# Fitting a minibinder to a heme NO-binding protein

The surface this binder covers has a nonpolar core, rich in phenylalanine, leucine and isoleucine, bordered by loops and helices that carry polar and charged side chains. It belongs to a heme NO-binding protein from Sphingomonadales, and the sequence shown may be a single domain of that protein.

Target sequence: MKGVIFNLVEEVVAEAFGADAWDAMLDSAGLDGAYTSLGSYPDAELTALVMAGAGLTGAAPDALVRDIGRLAIPRLEARYPQFFAGAGNARAFILAINTIIHPEVRKLYSGAHCPHFHFATHGRGLILGYDSPRRLCHLAHGFIDGLALRYGEQISVSQPRCMHRGDAMCQLQLDWA

The binder is a helical miniprotein of 78 residues.

Starting design: QLSPADAALQERLQREFFVLMINSMFFGDDEEGWARLAPYEPDPKDERLARLRPRRRRRRARGGGSPEEDAAAIRALQ

Predicted starting complex, target first:
Amino acid sequence: MKGVIFNLVEEVVAEAFGADAWDAMLDSAGLDGAYTSLGSYPDAELTALVMAGAGLTGAAPDALVRDIGRLAIPRLEARYPQFFAGAGNARAFILAINTIIHPEVRKLYSGAHCPHFHFATHGRGLILGYDSPRRLCHLAHGFIDGLALRYGEQISVSQPRCMHRGDAMCQLQLDWA
Amino acid sequence: QLSPADAALQERLQREFFVLMINSMFFGDDEEGWARLAPYEPDPKDERLARLRPRRRRRRARGGGSPEEDAAAIRALQ
């Protein structure tokens, strides 16, 4: 996982819980926190930081991950403002991510274990399929919550399938009000 | 203020960096993609932190670039 992800989480945690919270999470996880944006670090370090933050705040780990996803959206816009401005609404933003994920990679991994998002229309809504060893569907849920706030929309998210409940993949069903 | 050509380049680079971030977050690191785009997002703090990684830092500065830093890096590469 690239260090820019850890630095994004640090920004979110510092804004939500104060600057000392990130240092407390690092100490509890036994990590030095020297994350460079272009460096690569074990996924287990993010898991350890989430578990440390959950323990320090009394939050459920999945709820903390979802909150991190929601609060990450304004930080990502501060870094990449033109991408957000160009989308115009949450649906267009989410679909733009799908068009950017390389179609040839999707064809190469045909089947339930393709390592990228799967989008399908469902009435007026969207179905987002997620299958990855990282198991970050709660982060994706939080992202959708943050996008809804950013574009002034109301999006209901249900999870008919979830790897955290023992399903083979995650499925997020997005319904606009 | 960016010129129209610089603004178009910045938009394209921001889109590509955002995609690399999403892929690195949810799926796995595209090291070739990051290596291709790394010259357009130089951060001396990141390089300095990488050299000091074996030693814990008391208070880290916030990592990553800003829109203003990205724009400056883009302009410097033209």

At the outset, the binder's first helix lies against the nonpolar core. The following loop and second helix meet the target's N-terminus and its loop around L38, while the third helix passes target D23, D32 and A34.

Every structure and outcome here reflects how a computational model sees the interface, and none comes from an experiment. Each trial starts from the best design so far and is judged against it.

1. What does A38W/R62H do to the starting design? It is predicted to destabilize the complex. Binder A38, in the second helix, only grazes target L38, and binder R62, in the third, has no regular partner. The variant cannot be placed reliably on the target. Tryptophan may be too bulky for the space alanine occupies, but its effect cannot be separated from that of the histidine.

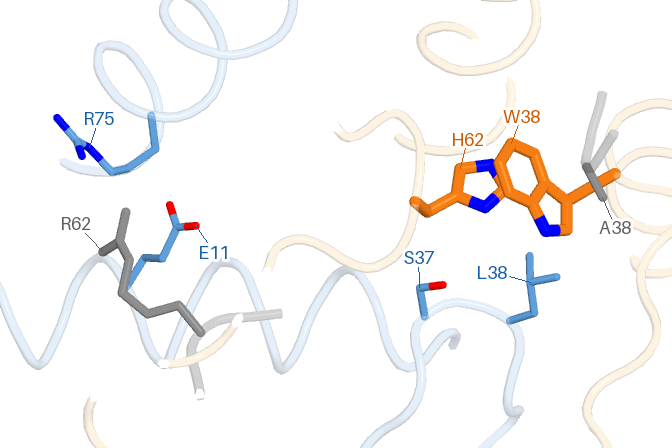
A38W/R62H near target E11, S37, L38 and R75, with old side chains in gray, new ones in orange and target residues in blue. Each close-up shows one of several predicted models, with close polar atoms joined by dashes; a bond that most other predictions lack is treated as absent in the text.

2. How does A7S/G63Q fare? Predicted stability is essentially unchanged, so the starting design stays. In the binder's first helix, serine brushes target Q82 just as alanine does, and loop position 63 has no lasting contact as either glycine or glutamine. The binder shifts, gaining hydrogen bonds to target F83 and S37 and losing its contact with target D32, with no clear net benefit.

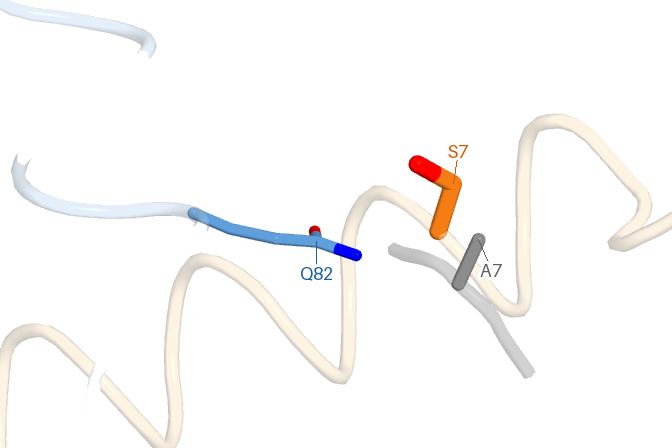
A7S beside target Q82.

3. What happens with M25F/D29Q? This pair is predicted to destabilize the complex severely. Binder M25, in the first helix, nestles among target I5, L139 and F143. Binder D29, in the next loop, forms a salt bridge with target R134 and hydrogen bonds to the backbone of target M1 and K2. No dependable arrangement emerges for the variant. A rigid ring may not fit where flexible methionine does, and neutral glutamine cannot keep a salt bridge, so either could be responsible.

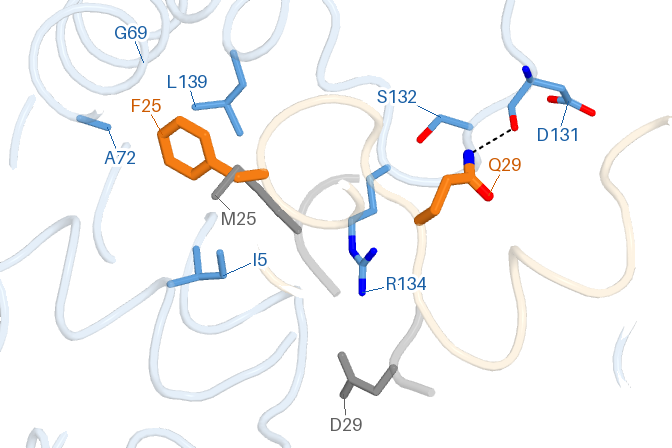
M25F/D29Q with target residues including I5, S132, R134 and L139.

4. And E31Y/R56A? A large destabilization is predicted, and the binder's position becomes uncertain. Binder E31, in the second helix, pairs with target K2 and hydrogen bonds to target S40, while binder R56, in the third, rests against target D32. Losing the negative charge beside the lysine is a plausible cost, though this trial does not test it alone.

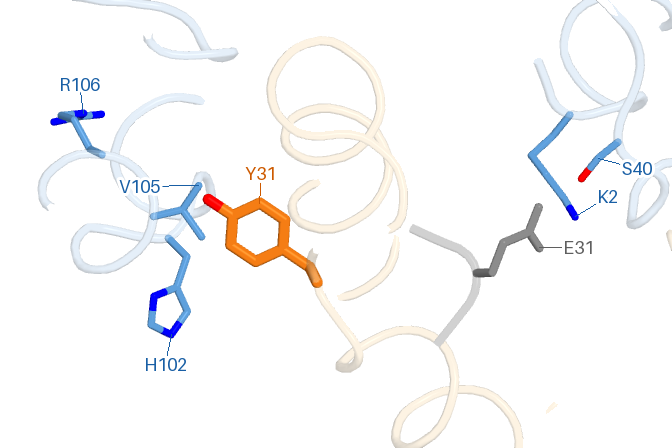
E31Y laid onto the earlier design's pose, with target K2, S40, H102, V105 and R106.

5. Does R56K/R60L make a difference? The complex is predicted to be about as stable as before, and the pair is not kept. Lysine at binder position 56 gives up the contact with target D32, and position 60, on the same helix, finds no steady partner before or after. The binder shifts and sheds hydrogen bonds to target Q82 and R134. Neither of the replaced arginines appears essential.

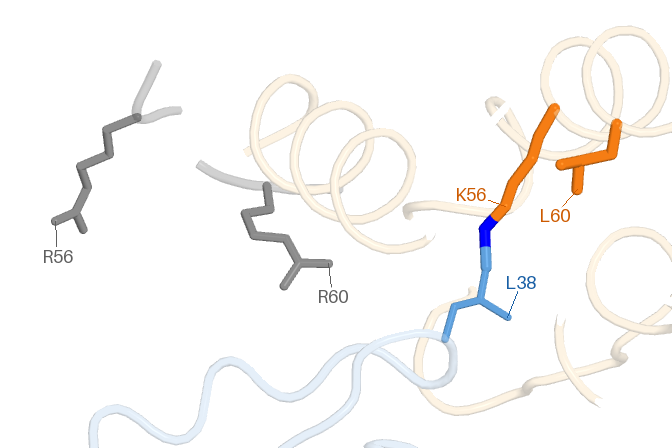
R56K/R60L with target L38, the old binder laid onto the new pose.

6. What comes of F17I/G63E? It is predicted to destabilize the complex. Binder F17, in the first helix, leans against the ring of target Y80, whereas binder G63 has no consistent contact. The variant yields no trustworthy structure to inspect. Isoleucine is shorter and branches near the backbone, so it may reach the tyrosine less well, although the new loop charge could also matter.

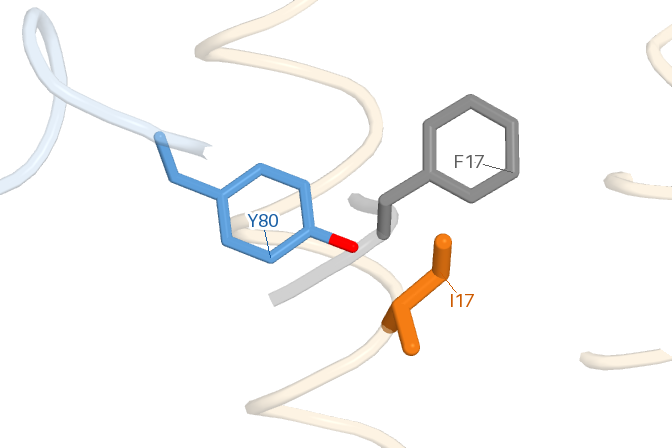
F17I laid onto the earlier design's pose, beside target Y80.

7. How does the interface respond to M21Y/M25S? The prediction is a sharply destabilized complex with no well-defined arrangement. Both methionines belong to the binder's first helix: M21 touches target V4, L76 and Y80, and M25 touches target I5, L139 and F143. Serine probably leaves nonpolar surface uncovered, and tyrosine may crowd its neighbors. Both a larger and a smaller replacement for binder M25 have now fared poorly, each alongside another substitution.

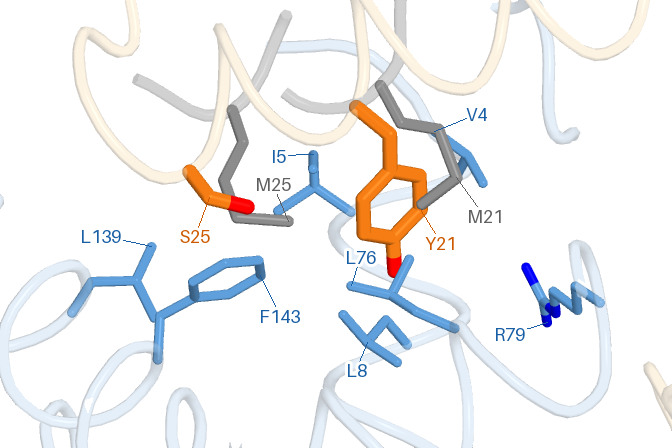
M21Y/M25S among target V4, I5, L76, L139 and F143.

8. What about D29E/R56K, which preserves both charges? It is predicted to destabilize the complex greatly, leaving the binder without a reliable placement. Because R56K is tolerated in trial 5, suspicion falls on D29E, though it is not tested alone. Binder D29 reaches both target R134 and the backbone of target M1 and K2, and glutamate's extra methylene may put the carboxylate out of register with them.

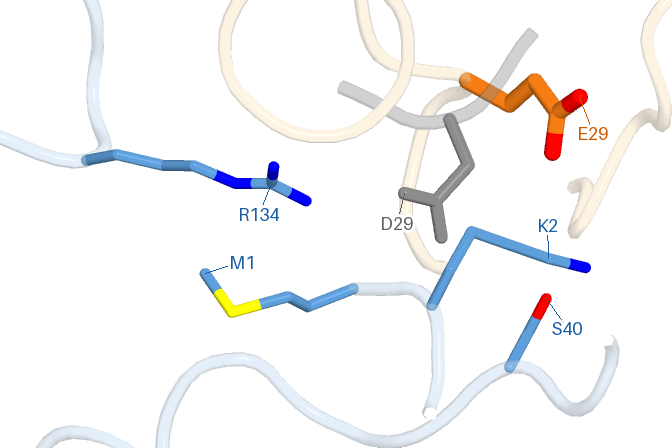
D29E laid onto the earlier design's pose, with target M1, K2, S40 and R134.

9. Where does R15L/F26I lead? To a strong predicted destabilization. On the binder's first helix, R15 lies against target F83 and I100, and F26 sits in a pocket lined by target F117, Y130, L136, L139, A140 and F143. The variant's contacts are too uncertain to read. Isoleucine is nonpolar too, but probably cannot fill that pocket as a broad ring does, and shortening binder residue 15 may add to the loss.

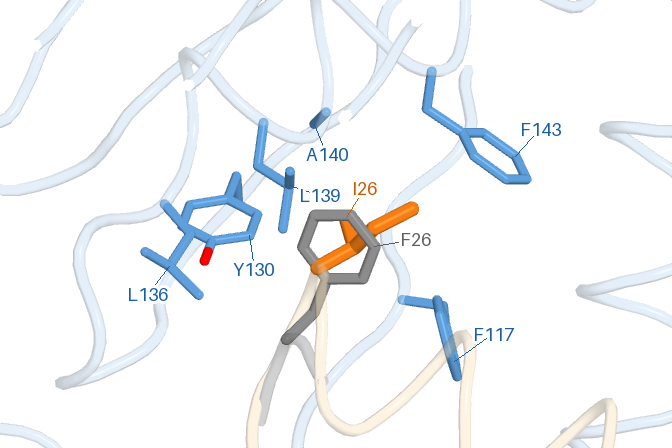
F26I among target F117, Y130, L136, L139, A140 and F143.

10. What is the effect of E11F/W34Q? The complex is predicted to be heavily destabilized, and no convincing bound position remains. Binder E11, in the first helix, hydrogen bonds to target Q82 through its backbone, which phenylalanine could in principle also do. Binder W34, in the second, spreads its ring across target K2, V4 and L38. Glutamine offers much less nonpolar surface, a plausible but unproven cause.

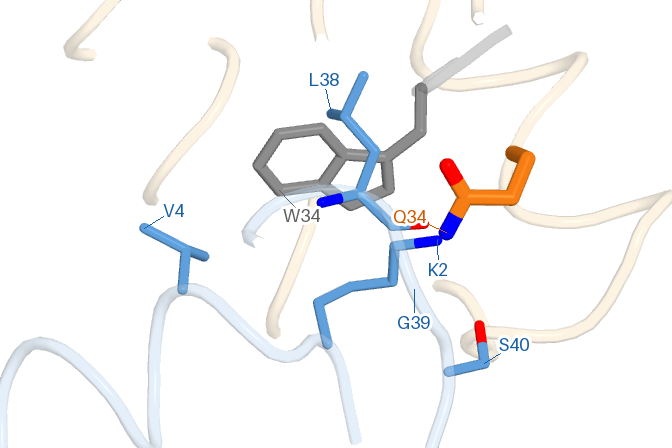
W34Q laid onto the earlier design's pose, with target K2, V4, L38, G39 and S40.

11. How does R56L/L77I compare? It is predicted to stabilize the complex greatly, and becomes the best design so far. Leucine at binder position 56 no longer touches target D32. In the fourth helix, binder I77 now meets target D32 and A34, where L77 has no steady contact. The binder shifts as well: its F17 gains target V4 and R79, its E41 reaches target L38, and its Q10 and Q14 lose hydrogen bonds to target Q82. The benefit may come from this reseating, and neither substitution can claim it alone. Both are carried forward.

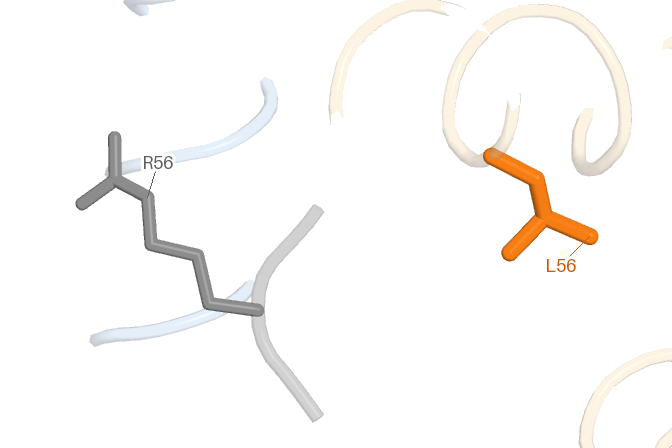
R56L, with the old binder laid onto the new pose and no target residue near enough to draw.

12. What follows from adding F17R/E41Q? This pair is predicted to stabilize the complex further, and both substitutions join the best design so far. Binder R17 keeps phenylalanine's contact with target Y80 and adds a hydrogen bond to it, but leaves target V4 and brings a positive charge close to target R79. In the loop, binder Q41 touches target L38 as glutamate does. The new hydrogen bond may outweigh the repulsion, or a neutral residue may better suit the nearby leucine.

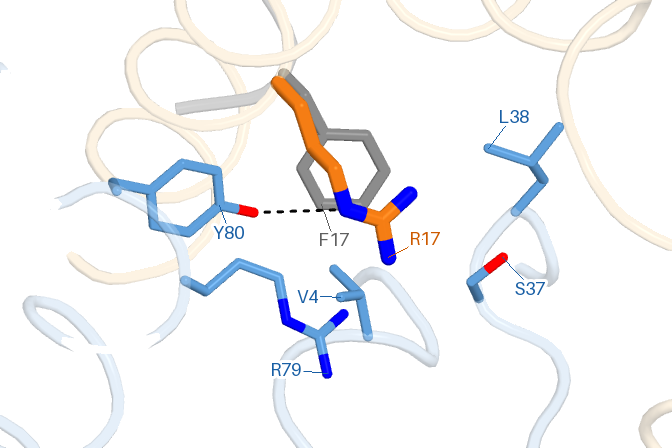
F17R with target V4, S37, L38, R79 and Y80.

13. What does E32M/R62K bring? A large predicted destabilization. In the best design so far, binder R62 forms salt bridges with target D20 and D23, and lysine keeps only the one to D20. Binder M32, in the second helix, finds target L108, where glutamate has no regular partner. Elsewhere, binder R17 loses its hydrogen bond to target Y80. Arginine's broad charged group may span neighboring carboxylates better than lysine can, though the methionine could also disturb the fit.

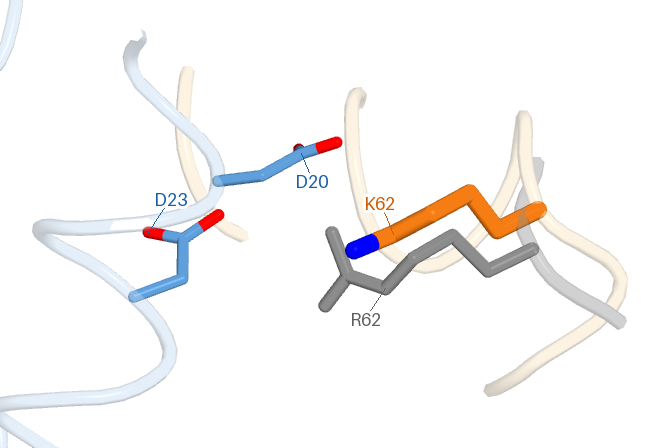
R62K beside target D20 and D23.

14. How do the tyrosines of R62Y/I77Y behave? They are predicted to destabilize the complex by a wide margin. Binder Y62 trades the salt bridges to target D20 and D23 for a hydrogen bond to D20. Binder Y77 stays against target A34 and hydrogen bonds to target D32, while binder R17 and R55 lose hydrogen bonds to target Y80 and L31, respectively. Neutral hydrogen bonds may be poor compensation for charge pairing on this acidic surface.

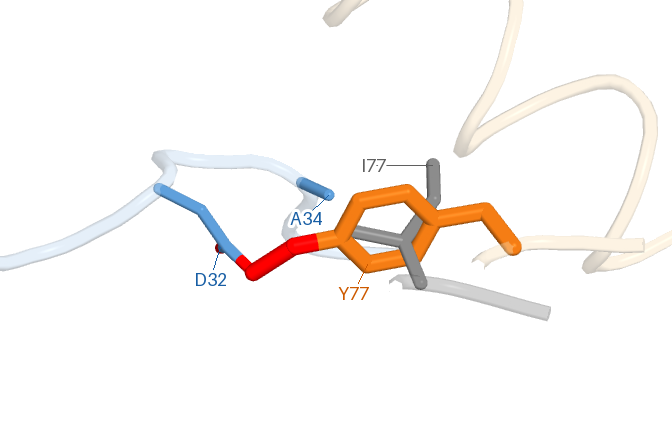
I77Y beside target D32 and A34.

15. And E32Y/R58Q? The pair is predicted to destabilize the complex strongly. Binder position 32 has no lasting contact with either side chain. Binder R58, in the third helix, lies against target A19 and pairs with target D23, whereas glutamine only skims that area. Binder I77 also comes away from target D32 and A34. The lost positive charge is a reasonable suspect, even though binder R55 picks up a salt bridge to target D23.

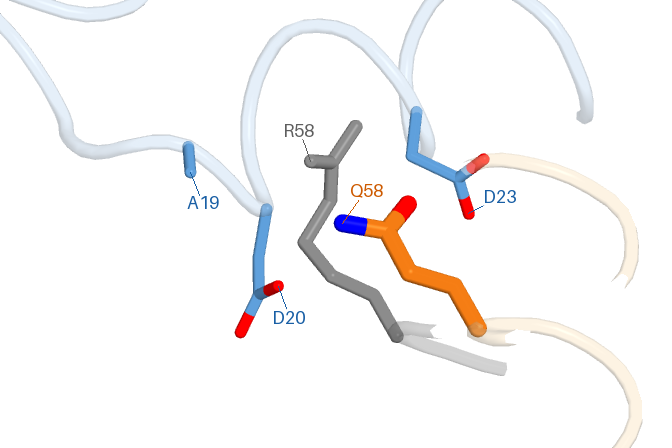
R58Q with target A19, D20 and D23.

16. What happens when the first helix carries R17W/S24I? The complex is predicted to be destabilized. Binder W17 touches target L38 instead of hydrogen bonding to target Y80. Binder I24 keeps serine's contact with target K2, exchanges target I5 for V4, and lacks the backbone hydrogen bond to target R134. Binder L9 gains contacts around target V105, but binder D29 loses its hydrogen bond to target M1. The new side chains may nudge the helix away from its polar anchors.

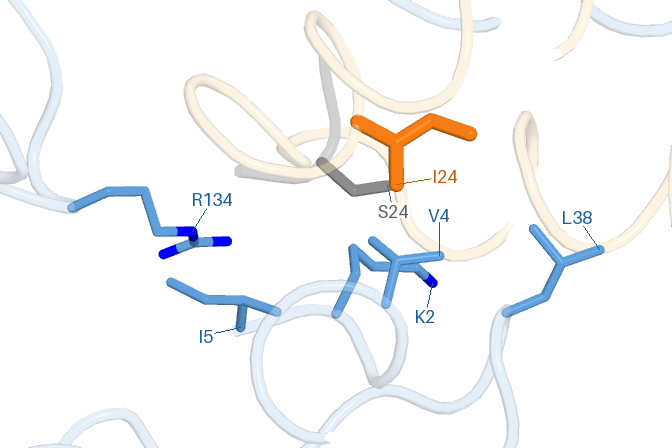
S24I among target K2, V4, I5, L38 and R134.

17. What is the result of R55M/R58M? A major destabilization is predicted, with the binder's placement left unresolved. On the third helix, binder R55 lies along target D23 and L26, pairs with target D27 and hydrogen bonds to the backbone of target L31 and D32. Binder R58 pairs with target D23. Methionine retains much of arginine's length but has neither its charge nor its hydrogen bond donors, which this patch appears to need.

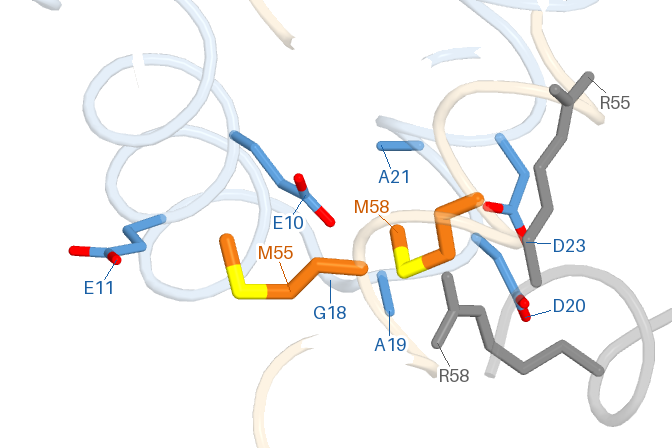
R55M/R58M laid onto the earlier design's pose, with target residues including E10, E11, A19, D20 and D23.

18. How does F27Y/A38M turn out? It is predicted to destabilize the complex. In the first helix, binder Y27 keeps phenylalanine's contacts with target P115, H116, F117 and Y130, swaps target I101 for S132, and hydrogen bonds to the backbone of target H116. Binder M38 meets target L38 more fully than alanine does. These local contacts do not explain the result. The cost may lie elsewhere, as binder R17 loses target Y80 and binder S24 loses target K2.

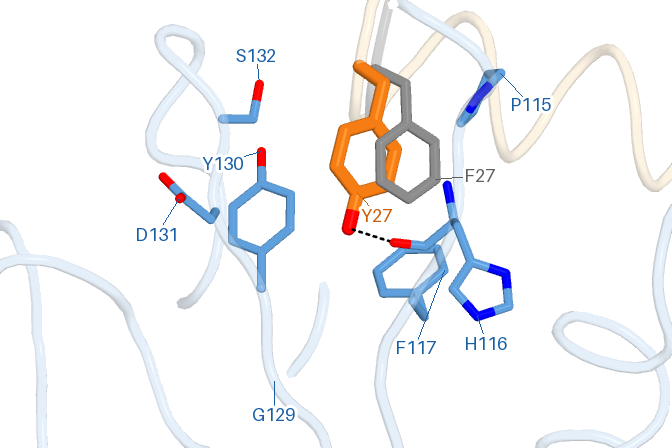
F27Y with target residues including P115, H116, F117, Y130 and S132.

The best design overall is the one from trial 12, which carries F17R/E41Q/R56L/L77I. It is predicted to form a far more stable complex than the starting design, and its interface is modelled with confidence.

Final design: QLSPADAALQERLQRERFVLMINSMFFGDDEEGWARLAPYQPDPKDERLARLRPRLRRRRARGGGSPEEDAAAIRAIQ

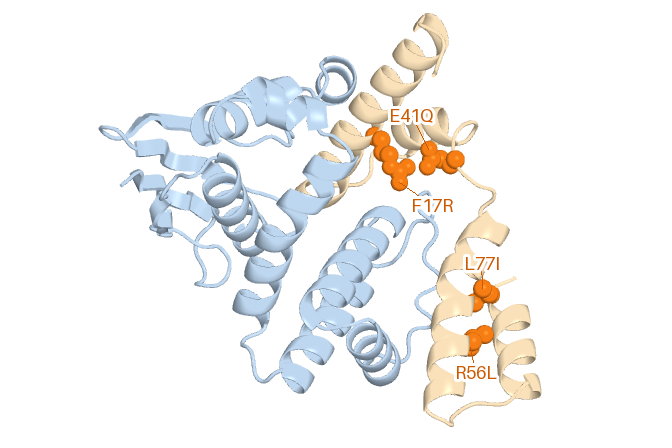
The whole final complex, with the target in pale blue, the binder in pale orange and the side chains of F17R/E41Q/R56L/L77I as orange spheres.

What does this target want from a binder? Since the substitutions come in pairs, preferences at single positions are inferences. At the core, the predictions favor nonpolar side chains of particular shapes: flexible methionines at binder positions 21 and 25, phenylalanines at 26 and 27 against target F117 and Y130, and tryptophan at binder position 34 across target K2, V4 and L38.

Around that core, they favor complementary charges. A short aspartate at binder position 29 meets target R134, a glutamate at binder position 31 meets target K2, and binder arginines 55, 58 and 62 face target D20, D23 and D27. They also favor binder L56 together with I77, which touches target D32 and A34, and binder Q41 together with R17, which hydrogen bonds to target Y80.

The predictions argue against resizing the core side chains, neutralizing the salt bridges, or adding bulk at binder position 38. Even swaps that keep the charge, such as D29E and R62K, appear in variants predicted to be much less stable, so side-chain length and shape deserve as much attention as charge.